The target is a CBM6 domain-containing protein from Cyanophyceae.

Target sequence: MLKQIGSVMLVSAIALITSPANAQTCAALPVVGGSGARVQKTVSPPGAGPVVRDNWNTDFSVGRQGYRSYVATITPKNSGTYTILMNLKYSNDSVDKVFDEKVVLKQGQPYRIQGTTRIGSTPYQVNLSVGGVEAIGNTYVASVAGCR

Starting minibinder sequence: VDVEGMTEAEFEALIASLDTDGLLDLIEETLDEGPSTGIVFGRLGQLFAAVNELGNLTEDQARKFAELKDRFVADLAARQASQ

Modelled complex:
């Protein structure tokens, strides 16, 4: 009595359901008061009032071109817990806080945050804050892109 | 070691002279003394950065570093609550 164990070569056509990527066109935003479109910072202790300032905030210029969304990319050189805020700043002195969380980042692993602008409004700057007391002494690289 | 009293140049030279264990011991000593000024908290931040810059921590060094960071965070929170 022979029990045949057939090797069925199942050529699985894995239909990868790739959503067609929305073809986003993204452009890096320049750093205000710096050169280029990225920063490397070591998180300072927190500021104390208007005279003693921390280095947690970086502003990125949007320019005249409007974007549908803004993507911050933060790549930690040191693992740890970072407090991250992202704000869209409008010329009418209003600010949209589009991200405000503590996140655990892993060394060398990029972390991305997306914020969407209001319909009919264009921010003039994106403010990215990367800090928190747990992250003091940690180094990161950050950039912001405007995406259509 | 008088972390608050030395000049910035003296402090930078001190950091450059220490290995990872020396930096961790200095952090611990400074925390044991009860840091109370912005200068001392700033210099603790520089010491944490110096440890990160050397990198390649052993498992025991990484554990000690994390414990010292927790102590630092607690001390900083207590200072902020008293202001």
């Amino acid at each position: 009595m022979l029990k045949q164990i057939g090797s069925v070569m199942l050529v699985s056509a894995i239909a990868l359901i790739t959503s067609p990527a929305n073809a986003q066109t993204c452009a890096a935003l320049p750093v205000v008061g710096g050169s280029g479109a990225r920063v490397q910072k070591t998180v300072s202790p927190p500021g104390a009032g208007p005279v003693v300032r921390d280095n947690w905030n970086t502003d990125f210029s949007v320019g005249r071109q409007g974007y549908r969304s803004y993507v911050a990319t933060i790549t930690p050189k040191n693992s740890g817990t970072y407090t991250i805020l992202m704000n869209l700043k409008y010329s009418n002195d209003s600010v949209d806080k589009v991200f405000d969380e503590k996140v655990v980042l892993k060394q060398g692993q990029p972390y991305r945050i997306q914020g969407t602008t209001r319909i009919g409004s264009t921010p003039y700057q994106v403010n990215l804050s990367v800090g928190g007391v747990e992250a003091i002494g940690n180094t990161y690289v950050a950039s912001v892109a405007g995406c259509r | 070691v008088d972390v608050e009293g030395m000049t910035e140049a003296e402090f930078e030279a001190l950091i450059a002279s220490l290995d990872t264990d020396g930096l961790l011991d200095l952090i611990e000593e400074t925390l044991d003394e009860g840091p109370s000024t912005g200068i001392v908290f700033g210099r603790l931040g520089q010491l944490f950065a110096a440890v990160n810059e050397l990198g390649n921590l052993t498992e025991d060094q990484a554990r000690k570093f994390a414990e010292l960071k927790d102590r630092f965070v607690a001390d900083l929170a207590a200072r902020q609550a008293s202001q």

Every structure and binding outcome here is a computed prediction, not a measurement.

If Arg79→Trp goes into the binder, is the complex more or less stable?

Prediction: More stable, and the mutation is kept. Neither side chain at this helix 4 position makes steady contact with the target, so the contacts don't explain the gain.

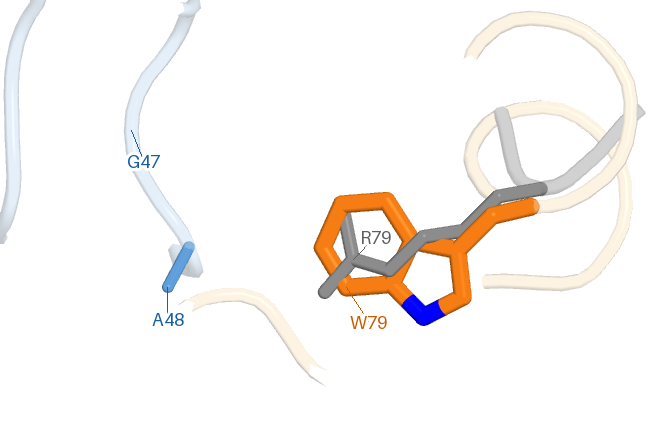
Arg79→Trp, with the old side chain in gray, the new one in orange, and target residues Gly47 and Ala48 in blue. Here and below, any dashes link polar atoms that lie close in one sampled model; the text counts only contacts that most of the models share.

Is binding better after Phe72→Glu, or not?

Prediction: No, it's far worse. Phe72, on helix 4, rests against the target's Ile136, while the mutant has no reliable placement on the target. A charged carboxylate is probably a poor partner for that hydrophobic side chain.

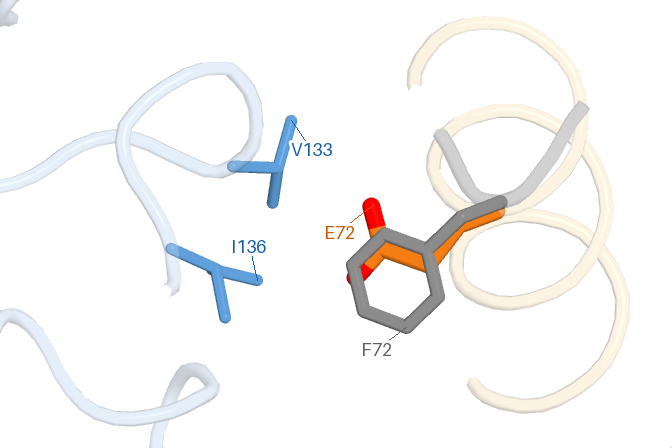
Phe72→Glu, with target residues Val133 and Ile136.

Is the Val73→Ser mutant a stronger binder than the best design so far?

Prediction: No, much weaker. Val73, also on helix 4, sits against the target's Val133. With serine, no convincing complex forms, perhaps because the small polar side chain offers too little nonpolar surface.

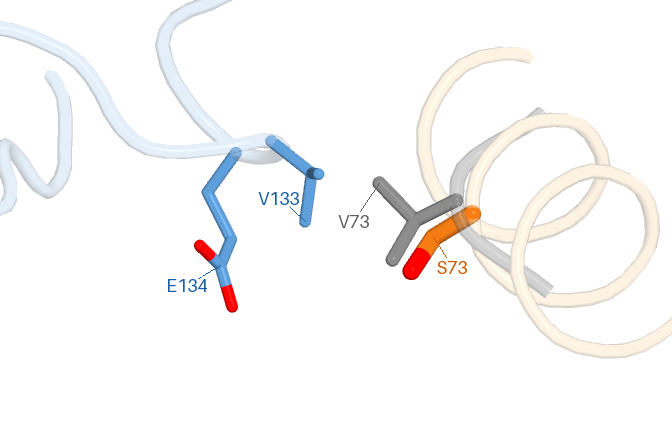
Val73→Ser overlaid on the earlier design's pose, with target residues Val133 and Glu134.

Do Asp60→Gly, Ala66→Arg and Leu76→Phe together make this a weaker binder?

Prediction: Not weaker, just about equivalent, and they are not kept. All lie on helix 4, where positions 60 and 66 have no steady target contact before or after. Phenylalanine meets the target's Pro46 and Val133 as Leu76 does, suggesting that either hydrophobic side chain can serve.

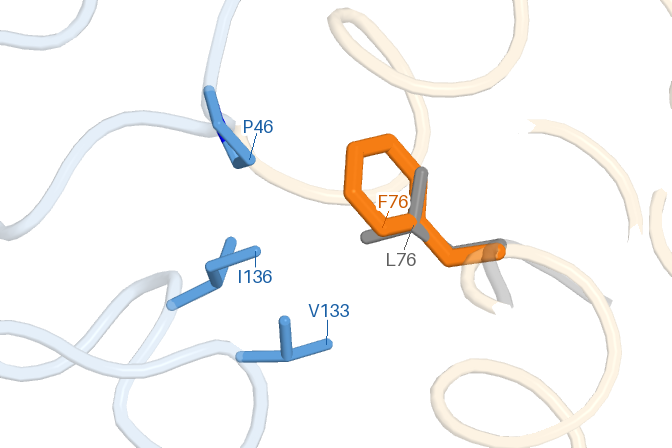
Leu76→Phe, with target residues Pro46, Val133 and Ile136.

Does Val73→Thr leave binding better or worse than in the best design so far?

Prediction: Far worse. Valine's contact with the target's Val133 gives way to a complex with no dependable arrangement. Threonine has nearly valine's shape but trades a methyl for a hydroxyl, so polarity close to the backbone is the likely problem.

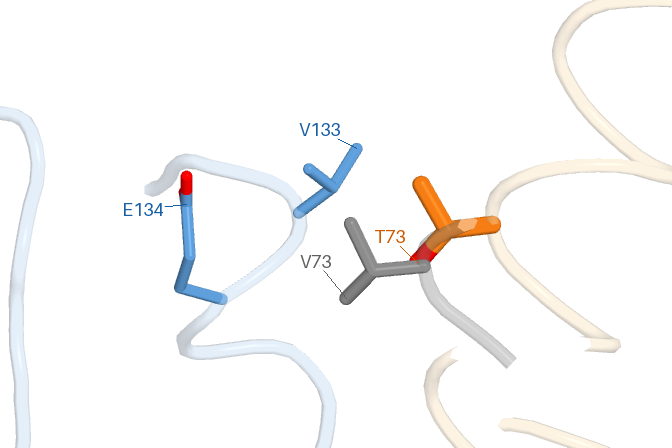
Val73→Thr, with target residues Val133 and Glu134.

Is binding lost with Asn52→Thr, Lys69→Asn and Trp79→Tyr?

Prediction: Yes, it declines sharply. Asn52, on helix 3, touches the target's Asn78 and hydrogen-bonds to its Asn138 and Gly137 backbone. On helix 4, Lys69 hydrogen-bonds to the target's backbone at Glu134 and Ile136, while Trp79 has no steady partner. The mutant cannot be placed reliably. Disrupted hydrogen bonds are a plausible cause, but no single mutation can be blamed.

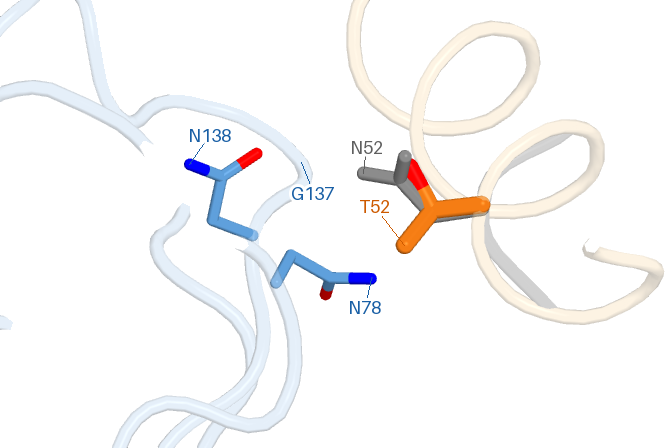
Asn52→Thr overlaid on the earlier design's pose, with target residues Asn78, Gly137 and Asn138.

If Ala49→Asp, Asn52→Gln and Leu76→Trp go in, is the complex more or less stable?

Prediction: Much less stable. Ala49, on helix 3, lies against the target's Gly137, Asn52 hydrogen-bonds alongside it, and Leu76 covers the target's Pro46 and Val133. Every replacement is larger, so crowding at any of these sites could explain why no clear binding mode emerges.

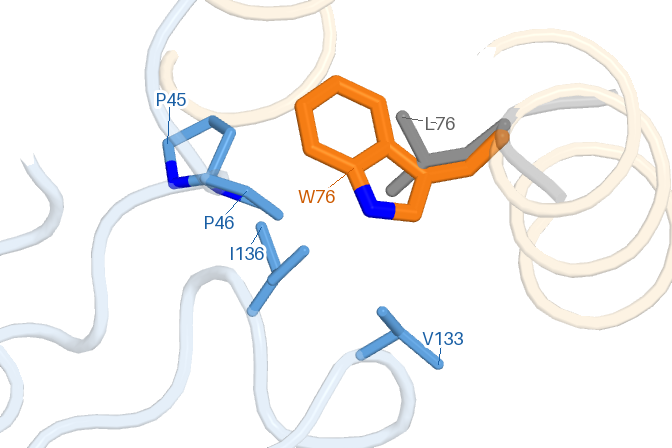
Leu76→Trp overlaid on the earlier design's pose, with target residues Pro45, Pro46, Val133 and Ile136.

Is binding better after Gly38→Pro, Phe48→Asp and Ala49→Phe, or not?

Prediction: No, it's much worse. On helix 3, Gly38 grazes the target's Ala48, Phe48 brushes the target's Ile136 and Gly137, and Ala49 fits against that same glycine. The mutant's position is uncertain. Proline may distort the helix, aspartate may bring an unwelcome charge, or the new ring may not fit.

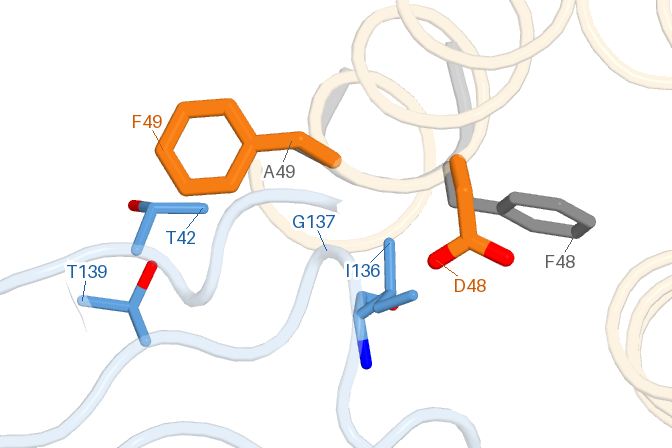
Ala49→Phe and Phe48→Asp overlaid on the earlier design's pose, with target residues Thr42, Ile136, Gly137 and Thr139.

Is the Asn52→Lys mutant a stronger binder than the best design so far?

Prediction: No, far weaker. Changing Asn52 alone is enough to leave the binder without a credible docking position. Its short amide can both donate and accept hydrogen bonds, and a long, charged lysine probably cannot reproduce its fit with the target's Asn78, Gly137 and Asn138.

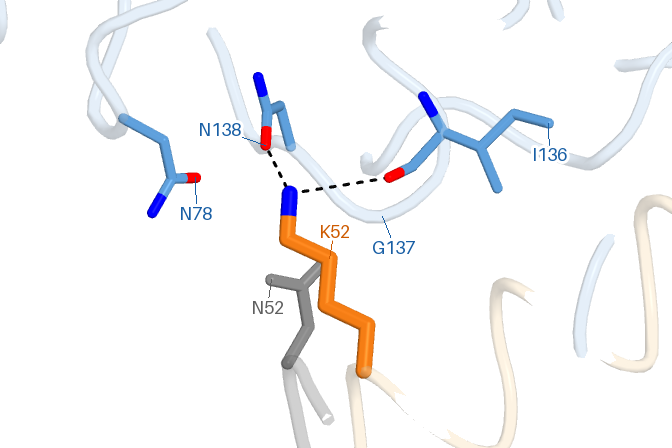
Asn52→Lys, with target residues Asn78, Ile136, Gly137 and Asn138.

Does Gln80→Tyr make this a weaker binder?

Prediction: Yes, a weaker binder. Gln80, on helix 4, only skims the target's Pro46. Tyrosine lies across the target's Pro46, Gly47 and Ala48 and hydrogen-bonds to the backbone of Pro46 and Gly47, but the binder's Leu76 loses touch with the target's Val133. That hydrophobic contact may be worth more than the new ones.

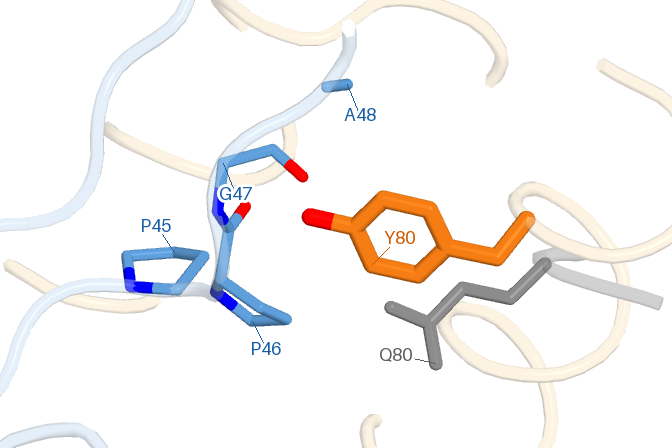
Gln80→Tyr, with target residues Pro45, Pro46, Gly47 and Ala48.

Do Gly38→Gln, Phe41→Tyr and Phe48→Ile leave binding better or worse?

Prediction: Better, and these helix 3 mutations join Trp79 in the best design so far. Where Gly38 grazes the target's Ala48, glutamine settles against the target's Val52. Position 41 still brushes the target's Pro45, and position 48 the target's Ile136 and Gly137. The credit can't be assigned to one mutation. Meanwhile, the binder's Lys69 loses its hydrogen bonds to the target's backbone, suggesting they are dispensable.

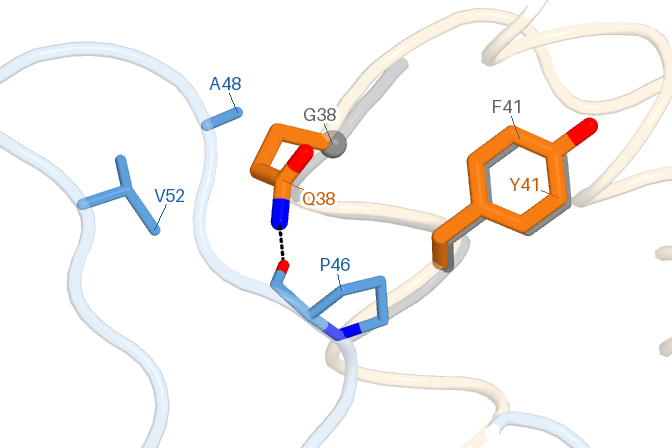
Gly38→Gln and Phe41→Tyr, with target residues Pro46, Ala48 and Val52.

Is binding lost with Ala49→Asp alone?

Prediction: Yes, it falls steeply. Alanine's methyl group nestles against the target's Gly137, whereas aspartate yields no well-defined complex. Glycine lets a helix approach closely, probably leaving little room for a larger, charged group and the water it needs.

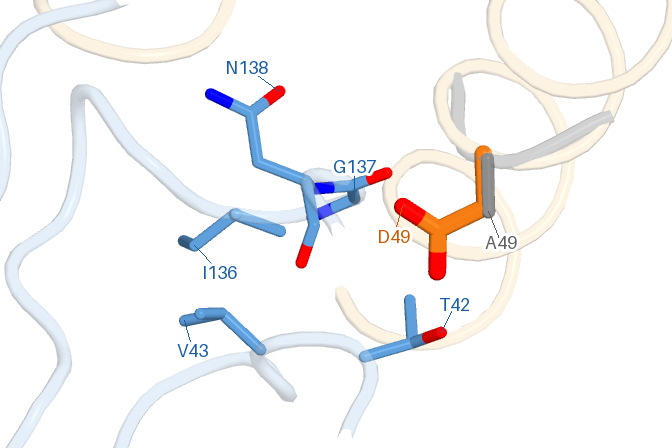
Ala49→Asp overlaid on the earlier design's pose, with target residues Thr42, Val43, Ile136, Gly137 and Asn138.

If Gly45→Ser, Ala49→Lys and Leu76→Lys go in, is the complex more or less stable?

Prediction: Far less stable. Gly45, on helix 3, lightly touches the target's Ile136 and Gly137, Ala49 sits on that glycine, and Leu76 meets the target's Pro46 and Val133. The mutant finds no settled position. Lysines seem ill suited to these snug, nonpolar contacts, though the mutations' effects can't be separated.

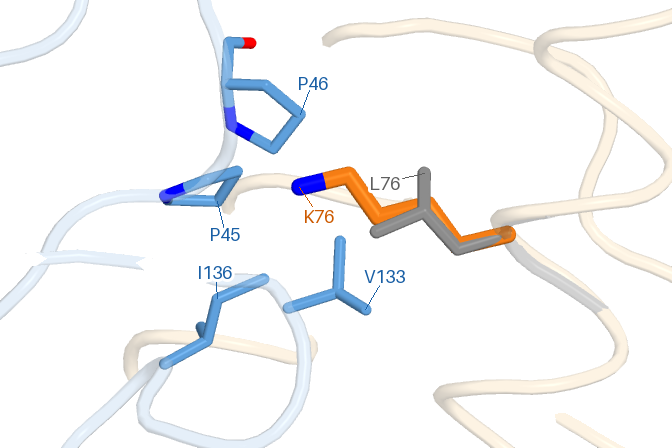
Leu76→Lys overlaid on the earlier design's pose, with target residues Pro45, Pro46, Val133 and Ile136.

Is binding better after Val73→Arg, or not?

Prediction: Not better, but about unchanged, so valine stays. Arginine trades contact with the target's Val133 for its neighbor Glu134, lying against it and hydrogen-bonding to its backbone. Its long hydrocarbon stem and polar tip may allow a compensation that serine and threonine are too short to manage.

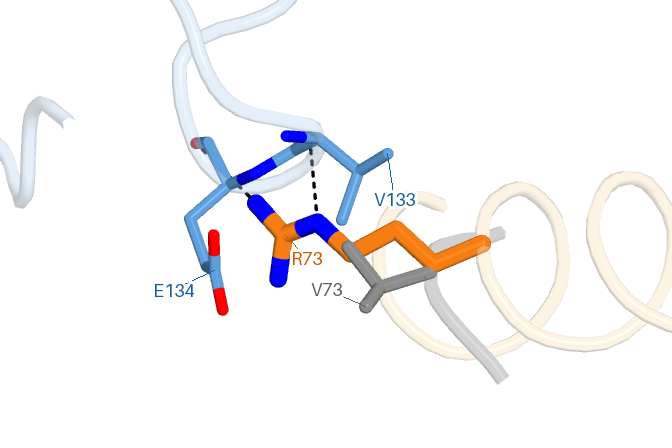
Val73→Arg, with target residues Val133 and Glu134.

Is the mutant with Tyr41→Met, Ala49→Ser and Asn52→Thr a stronger binder than the best design so far?

Prediction: No, much weaker. Tyr41 has only a glancing contact with the target's Pro45, while Ala49 and Asn52 hold the target's strand at Gly137 and Asn138. The mutant has no trustworthy bound structure. Disturbing that strand contact is a reasonable suspect, but no mutation is isolated here.

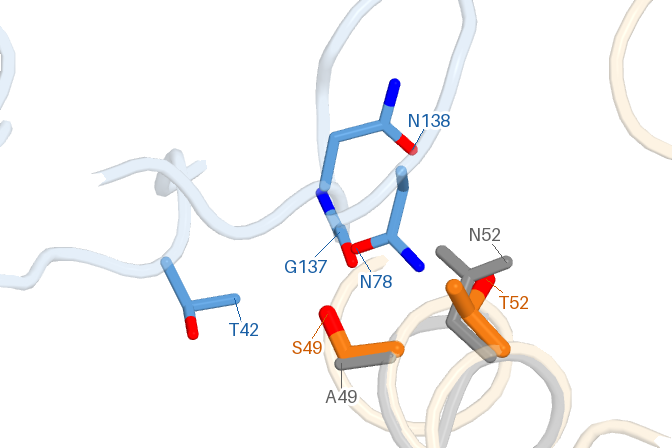
Asn52→Thr and Ala49→Ser overlaid on the earlier design's pose, with target residues Thr42, Asn78, Gly137 and Asn138.

Does Ala77→Glu leave binding better or worse?

Prediction: Better, and it is carried forward. Ala77, on helix 4, has no steady target contact, whereas glutamate reaches the target's Val133. Since that partner is nonpolar, the gain may come from the side chain's methylene groups more than its charge.

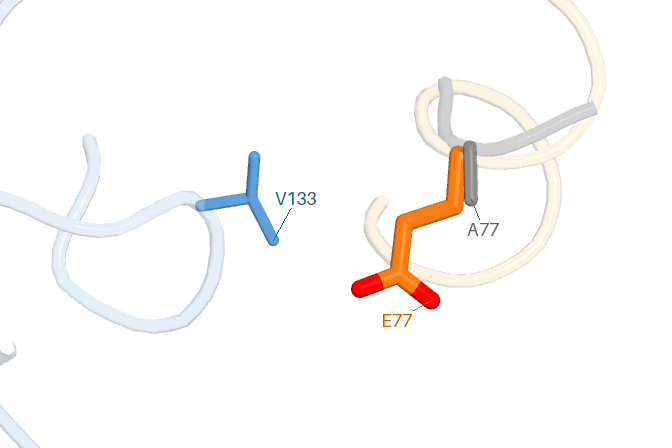
Ala77→Glu, with target residue Val133.

Is binding lost with Phe72→Tyr?

Prediction: Yes, it declines. Both rings rest on the target's Ile136, so the contacts alone don't explain the difference. The added hydroxyl may be unwelcome in a hydrophobic spot, a milder version of glutamate's apparent problem.

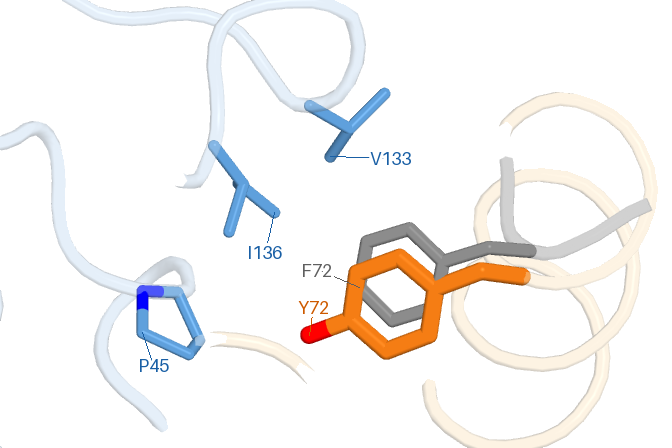
Phe72→Tyr, with target residues Pro45, Val133 and Ile136.

Does Ile48→Asn make this a weaker binder?

Prediction: Yes, weaker. In the best design so far, Ile48 presses against the target's Gly137. Asparagine instead hydrogen-bonds to the target's Ile136 backbone, which probably fails to repay the lost nonpolar contact and the cost of taking an amide out of water.

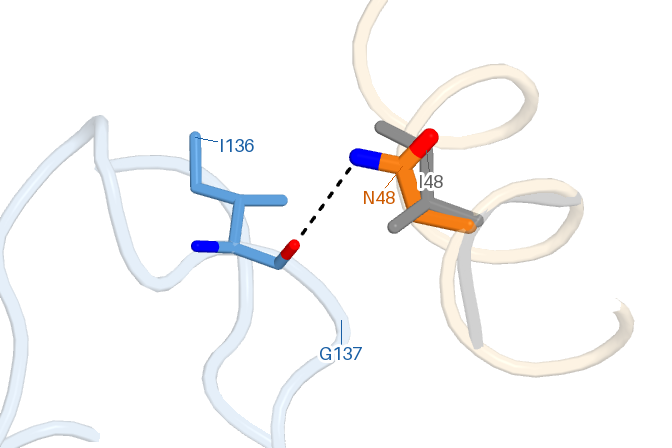
Ile48→Asn, with target residues Ile136 and Gly137.

If Gly42→Asp goes into the binder, is the complex more or less stable?

Prediction: More stable, and it is kept. Gly42, on helix 3, just skims the target's Pro45, while aspartate forms a salt bridge with the target's Arg53, a likely source of the gain. Other contacts shift too. The binder's Gln38 moves from the target's Val52 to Arg53, Trp79 meets the target's Ala48, and Gln80 hydrogen-bonds to the target's Gly47 backbone, while Glu77 lets go of the target's Val133.

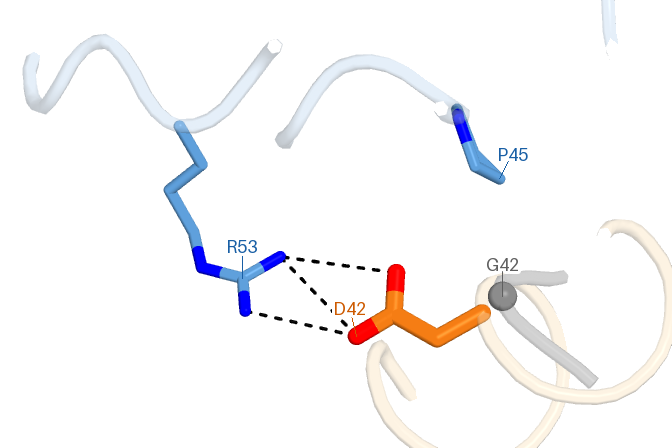
Gly42→Asp, with target residues Pro45 and Arg53.

The best design overall carries Gly38→Gln, Phe41→Tyr, Gly42→Asp, Phe48→Ile, Ala77→Glu and Arg79→Trp. It is predicted to bind far better than the starting design, with a confidently modelled interface.

Final sequence: VDVEGMTEAEFEALIASLDTDGLLDLIEETLDEGPSTQIVYDRLGQLIAAVNELGNLTEDQARKFAELKDRFVADLEAWQASQ

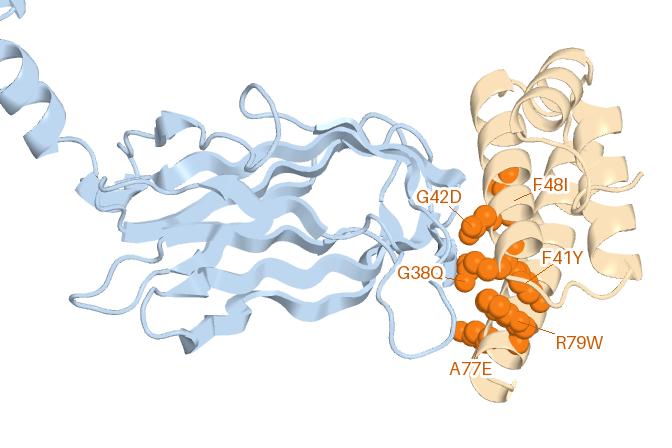
The whole final complex, with the target in pale blue, the binder in pale orange, and side chains that differ from the start as orange spheres.

So what does this target want? On the binder's helix 3, the predictions favor a small Ala49 against the target's Gly137, Asn52 to hydrogen-bond with that strand, and a hydrophobic residue at position 48. On helix 4, they favor nonpolar Phe72, Val73 and Leu76 over the target's Ile136, Val133 and Pro46, although arginine is an even trade at position 73.

Around that core, they favor an acidic Asp42 facing the target's Arg53. The binder's Gln38, Trp79, Gln80 and Gln83 line the target's loop from Pro46 to Ala48, and glutamate is favored at binder position 77, though its contact doesn't persist.

The predictions argue against aspartate at binder position 49, lysine at 52, small polar residues at 73, and added polarity at 48 or 72. They also caution against chasing new hydrogen bonds: the binder's Tyr80 and Asn48 each gain them while an existing nonpolar contact disappears, and both mutants are expected to bind more weakly.